The target is a cyclic nucleotide-binding domain-containing protein from Frankiaceae, or possibly one domain of it. Its site is a largely hydrophobic stretch of helices, bordered by strands and by loops rich in aromatic residues. A 94-residue minibinder lies along it, mainly through the first of three helices. All structures and binding effects described here are computed predictions rather than measurements.

Target sequence: MTLVEAPLGEVGVFAGMHPDHLALLAGCARHAIFHPGDVLLREGDPADTLYVIRHGTVAIETFVQTRGLVPIETVGAGNVVGWSWLFPPYRLHFDARALSLVRATAIDGACLREKFSQDPALGYDVLSHLAQVLIERLQATRLRLLDVYANPGQG

Starting binder sequence: DDDDDDKEIFFAIIFLNLEAIAAVFFQFLKIARKSSGFTSEDVEKALKRFEKIFKSFLKEIAKDVGLSSDEVSKFESQFDKIFKQMYKSLRKSQ

Predicted structure:
């Protein structure tokens, strides 16, 4: 195990991305660290940041009146948190909370949208990689939901 | 109340994932509109086609997990709000 963070091109979500595009993406990026219990994203806030998880575990949470905040998804290294910056009105719909020490790459959404406007090839490359992550997560989520609801009494 | 909580959690899980997919597709349409050869009418038609496919997929998931028509309607109304914002955004000039 190494303490040095891998380049963005070696992180699962952006693996195989064109080097020139990785450089442009990095221009909108900064390092972020969260400690257990820290909130990465808060429902109702402006959606201005995409987080690529480099290390640690993040819970996506929703509020349920009788239970309070309930974790609905867990996201680990190589995955992405914060999708609402992609569509108006750019408002967060869920909380994201660190369950452990989290190291993330924070990518500024407005910066990235501006670069997509200037460079459609960059936009295609980034959005295609993000779409692949979402397809994989949707498939896993569908299987999880069928397991829970098709087999009552199973956790 | 426990049944209502479980359905609320199910809805949140589905909303989280389908919202993200719709958001990515919306950005592809914005890029296509700016690139060339695509009119606002072309991208609006593509969004309408996507919305139909999206709602068909939503209904398939709801059937798989046994949601009632009323529950599906509530689900659809939240996504209707999202699509309305996307249509509004596509109709504005650059």

Trial 1 applies E8->L + F28->W to the starting binder and is inferior by the score. The leucine settles against target V64, while the tryptophan keeps target Y124 and L127 and extends to S128 and A131. However, binder D5 loses target V64 and T66, and binder F10 loses target Y149, which may outweigh the added hydrophobic contact.

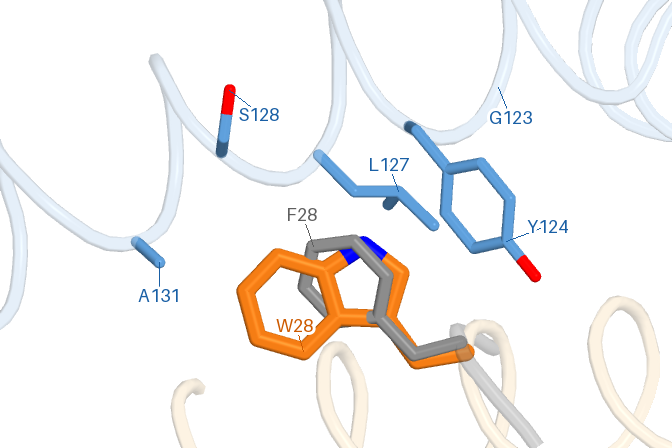
F28->W near target Y124, L127, S128 and A131, with the old side chain gray, the new one orange and target residues blue. Dashes in these pictures mark polar contacts in a single prediction; the description keeps to bonds found in a majority of the models.

In trial 2, I9->T + A23->S is expected to hurt. Binder I9 originally rests against target V70, and binder A23 against target L86 and F87. Both swaps bring a hydroxyl to a nonpolar surface, a plausible cost, but the variant cannot be placed reliably enough to show new contacts.

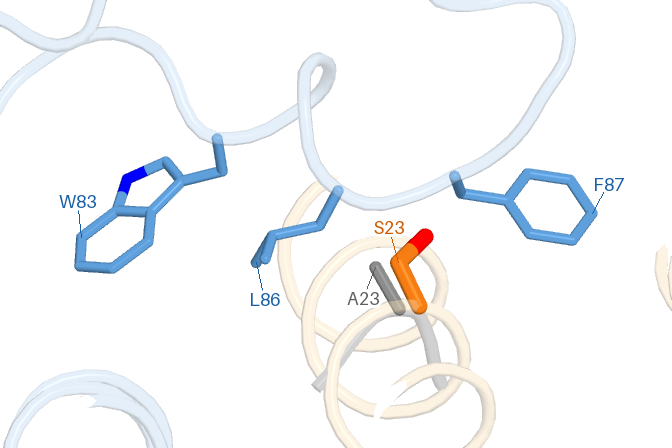
A23->S beside target W83, L86 and F87.

Trial 3, I9->L + F10->Y + E19->V, is predicted to bind more weakly. Valine cannot supply the hydrogen bond from binder E19 to target H93, and the other swaps alter side chains facing target V70, L145 and Y149. With the binding geometry uncertain, no single cause stands out.

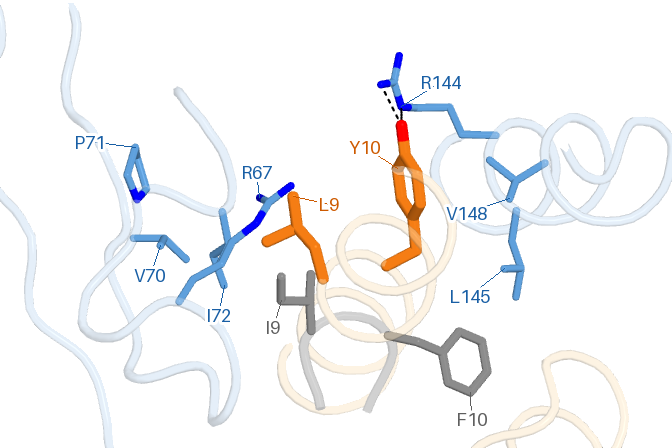
F10->Y and I9->L near target V70, I72, R144 and L145.

Trial 4 brings F10->H + N17->Q, which is superior by the score and becomes the running best. Histidine stays against target L145 and Y149 and adds a hydrogen bond to the tyrosine. Glutamine, one methylene longer than asparagine, keeps the hydrogen bond to target E73, adds one to T141 and touches L138. These polar additions may account for the gain, as may a new salt bridge from binder E60 to target R142.

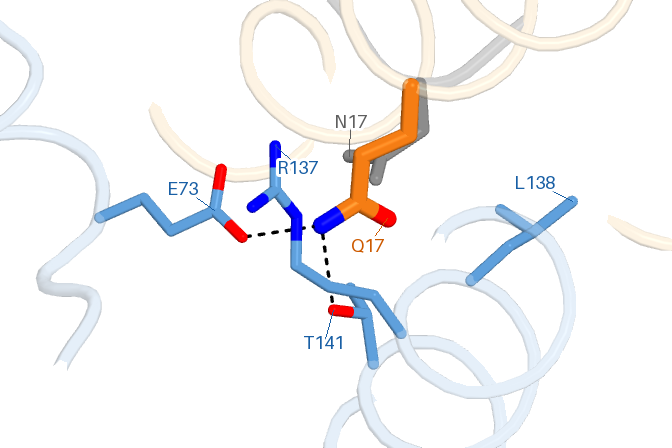
N17->Q among target E73, R137, L138 and T141.

In trial 5, A12->T + D64->E is predicted to bind more tightly, and both swaps join the running best. Threonine meets target T62, which alanine only grazes. Glutamate preserves the salt bridge to target R142 and the contact with L146, perhaps with a more comfortable reach. Binder I13 and I14 also gain contact with target T141 and R142, respectively.

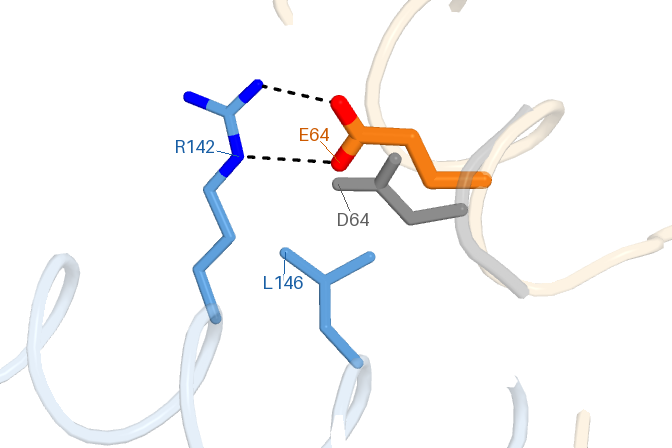
D64->E beside target R142 and L146.

Trial 6, F28->M + Q85->R, is about level by the score, so the running best stands. Methionine holds target L127 and S128 but lets go of Y124, which instead forms a backbone hydrogen bond with binder A32. Arginine retains target P89 without P88. A flexible hydrophobe seems an adequate substitute for the ring at binder position 28.

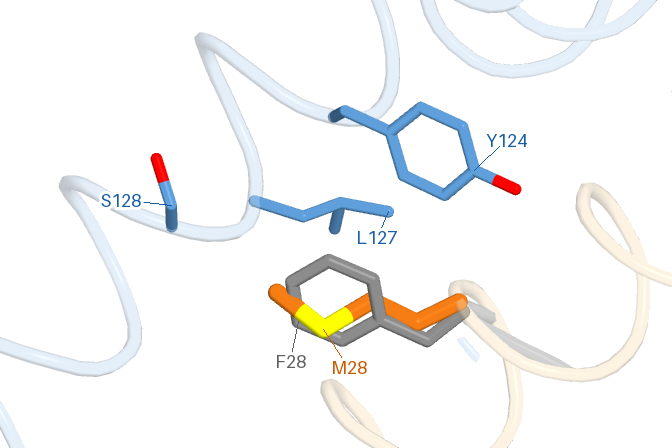
F28->M near target Y124, L127 and S128.

Trial 7 makes Q17->K + E64->I and is inferior by the score. Lysine turns the hydrogen bond with target E73 into a salt bridge and still bonds to T141. Isoleucine keeps target L146 but cannot pair with R142. The new charge pair may not repay the lost one, and binder D6 and K7 also lose backbone hydrogen bonds with target Y149.

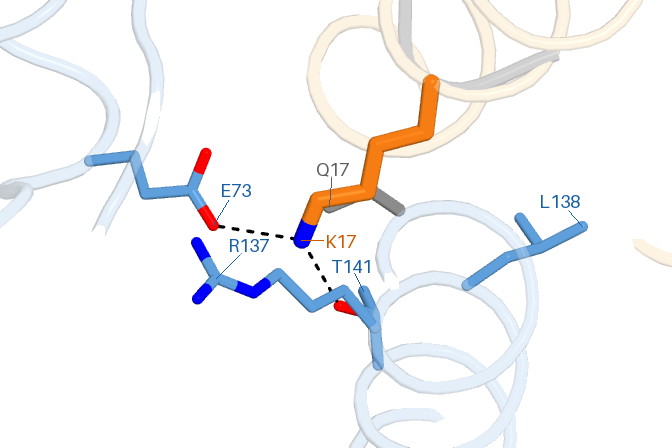
Q17->K among target E73, R137, L138 and T141.

In trial 8, V24->N + E60->K is expected to hurt severely. Asparagine places an amide where valine meets the nonpolar target residues L127 and A131, and lysine reverses a charge paired with target R142. Either could be costly, though the model offers no dependable arrangement of this complex.

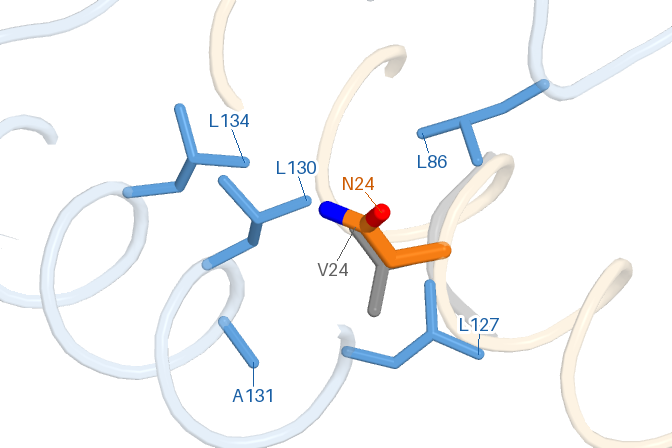
V24->N, laid onto the earlier design's pose, near target L127, L130, A131 and L134.

Trial 9, D5->S + F28->Q, is predicted to bind much more weakly. Serine trades a hydrogen bond with target T66 for one with R67. Glutamine retains only target L127, giving up Y124 and S128. Since the similarly sized methionine is tolerated here, polarity is a likelier problem than loss of the ring.

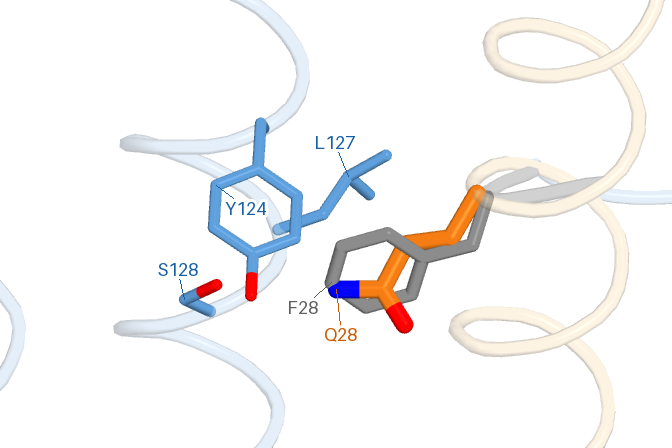
F28->Q beside target Y124, L127 and S128.

Trial 10 combines D2->S + I31->A + E60->R and is far inferior by the score. Binder D2 only skims target R67, but binder I31 fills a patch formed by target F116, P120, G123 and Y124, which alanine is probably too small to cover. Arginine again sets a positive charge opposite target R142. These explanations rest on the old contacts, since the new placement is unreliable.

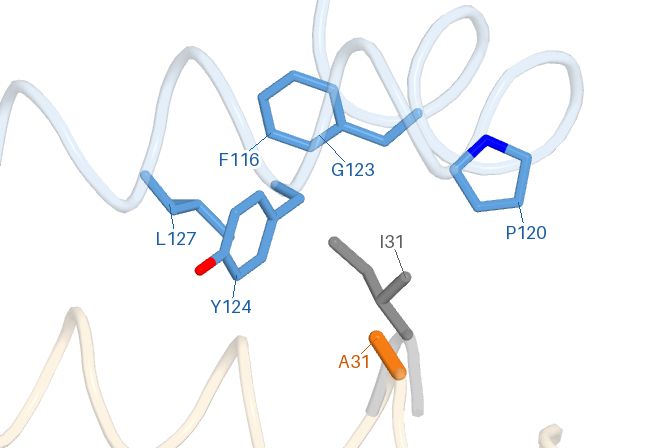
I31->A near target F116, P120, G123 and Y124.

In trial 11, A20->F + Q27->W is predicted to bind far more weakly. Binder A20 sits against target W83 and L134, while binder Q27 lies between target L86 and L127 and hydrogen bonds to the L86 backbone. Large rings may crowd both spaces, although no trustworthy structure emerges to confirm this.

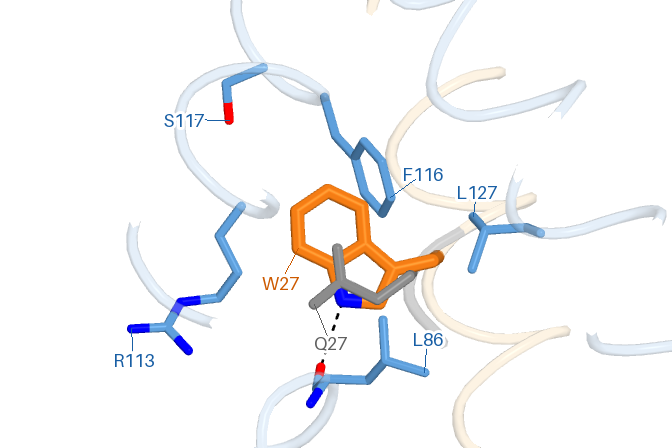
Q27->W near target L86, R113, F116 and L127.

Trial 12, E19->K + A20->E, is expected to hurt badly. Lysine touches target H93 but loses glutamate's hydrogen bonds to W83 and H93 and its contact with F87. The new glutamate at binder position 20 does bond to target W83, yet holding a charge against that ring and L134 probably costs more than the bond returns.

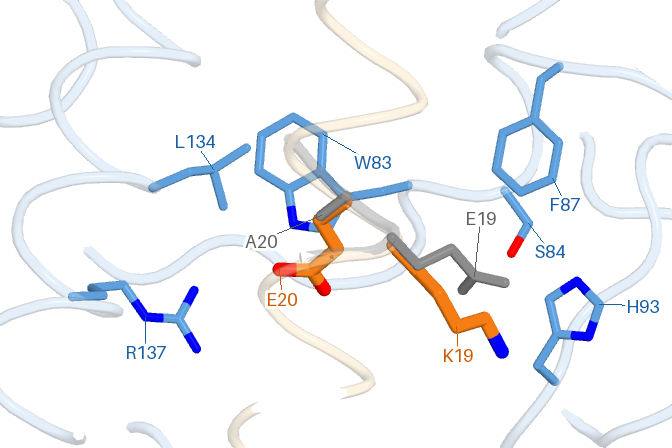
E19->K and A20->E near target W83, F87, H93 and L134.

Trial 13 introduces F26->V + F28->E and is markedly inferior by the score. Valine makes no lasting contact where phenylalanine covers target F87 and P88. Glutamate, like glutamine before it, keeps only target L127. Stripping hydrophobic cover from both patches is the likely penalty.

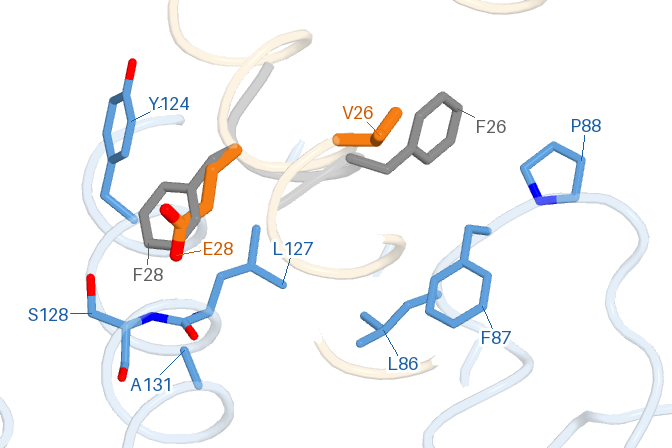
F28->E and F26->V near target F87, P88, Y124 and L127.

In trial 14, T12->V + I21->L + F28->M is expected to help, and all three swaps enter the running best. Valine shifts from target T62 to the more hydrophobic I72. Leucine keeps target L134 and I135 while exchanging L138 for A131, and methionine this time retains target Y124, L127 and S128. A closer nonpolar fit may explain the gain, but no swap can be credited alone.

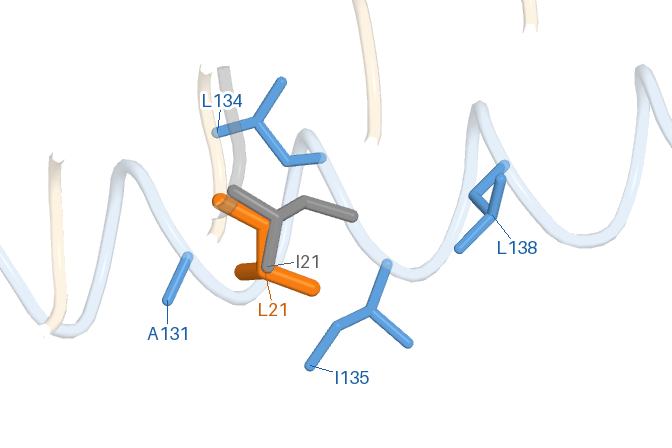
I21->L among target A131, L134, I135 and L138.

Trial 15, K7->I + I9->L, is predicted to bind more weakly. Isoleucine adds target L145 to its contact with Y149, and leucine moves from target V64 to I72, possibly displacing binder V12, which loses that partner. The salt bridge with target R67 passes from binder D6 to D5, and binder H10 loses its hydrogen bond to target Y149.

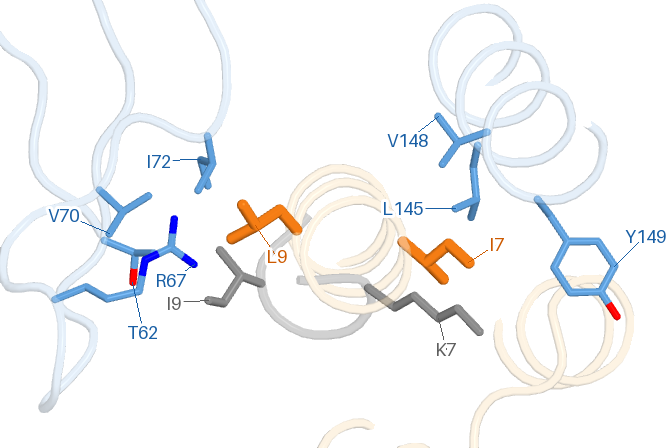
I9->L and K7->I near target V70, I72, L145 and Y149.

Trial 16 makes A20->S + E64->Q and is far inferior by the score. Serine keeps alanine's neighbours, target W83 and L134, but brings a hydroxyl into nonpolar surroundings. Glutamine still touches target L146 while forfeiting the salt bridge to R142. Both swaps nearly preserve size, which suggests that polarity or charge is responsible.

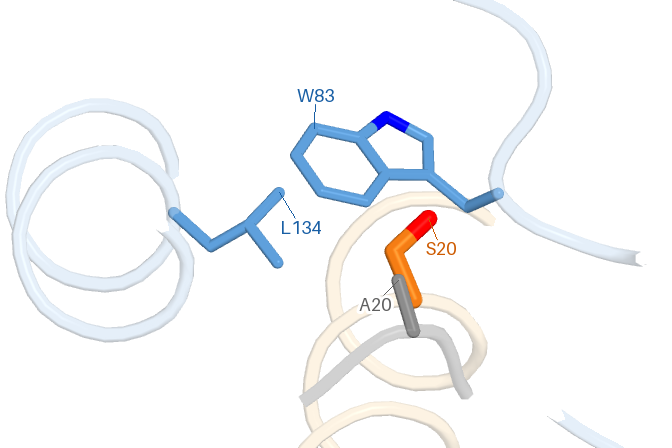
A20->S beside target W83 and L134.

In trial 17, L16->Y + F26->Y is expected to make little difference and is not carried forward. Tyrosine at binder position 16 adds target W83 to its contact with F94, while tyrosine at 26 covers target F87 and P88 as phenylalanine does. Both sites appear to accept a hydroxyl-bearing ring.

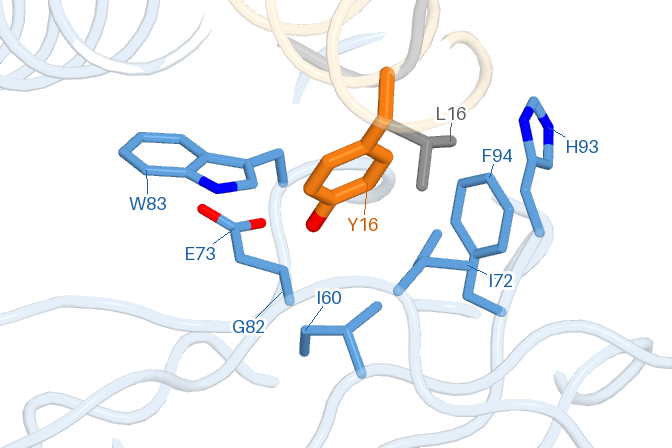
L16->Y near target I72, W83, H93 and F94.

Trial 18, L21->F + A23->G, is predicted to bind about as tightly as the running best, which stays in place. Phenylalanine meets the same target residues as leucine, A131, L134 and I135. Glycine almost withdraws from target L86 and F87, and binder F26 also loses F87. The contacts leave it unclear whether these changes are minor or cancel out.

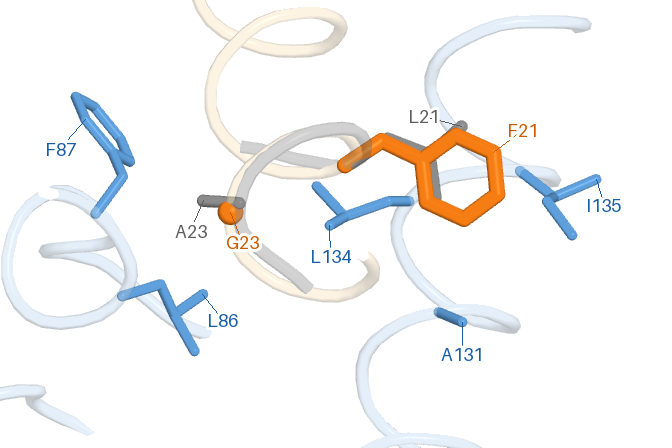
L21->F and A23->G near target L86, F87, A131, L134 and I135.

The overall best is the design from trial 14, which differs from the start by F10->H + A12->V + N17->Q + I21->L + F28->M + D64->E. It is predicted to bind far more tightly than the starting binder, and its interface is modelled with confidence.

Final binder sequence: DDDDDDKEIHFVIIFLQLEALAAVFFQMLKIARKSSGFTSEDVEKALKRFEKIFKSFLKEIAKEVGLSSDEVSKFESQFDKIFKQMYKSLRKSQ

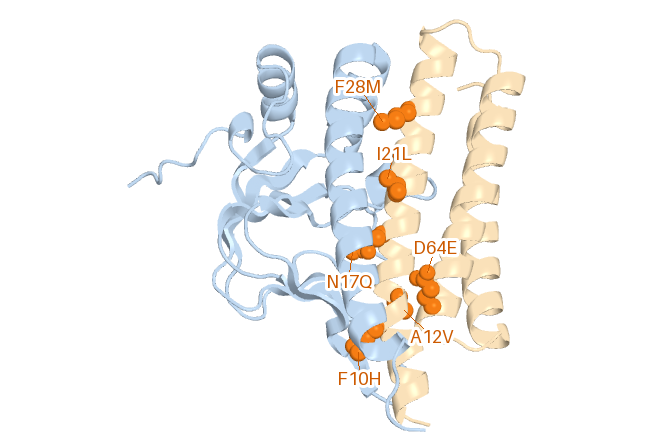
The whole final complex, with the target pale blue, the binder pale orange and side chains that differ from the start as orange spheres.

For this target, the predictions favor a continuous hydrophobic face on the binder's first helix, though the paired and triple swaps make each positional preference an inference. Binder positions 9, 12 and 13 suit branched aliphatic residues against the target strands around V64 and I72. Position 20 suits alanine against target W83 and L134, position 21 leucine or phenylalanine, and position 24 valine against target L127 and A131. Binder position 26 calls for an aromatic ring over target F87 and P88, position 28 for methionine or phenylalanine beside target Y124, and position 31 for a hydrophobe such as isoleucine beside target F116.

Around that face, the predictions favor specific polar partners: binder H10 for target Y149, Q17 for target T141, E19 for target H93 and Q27 for the target L86 backbone. On the second helix, they favor acids at binder positions 60 and 64 to pair with target R142. They weigh against removing or reversing those charges, placing polar side chains at binder positions 20, 24 or 28, crowding 20 and 27 with large rings, and shrinking 26 or 31.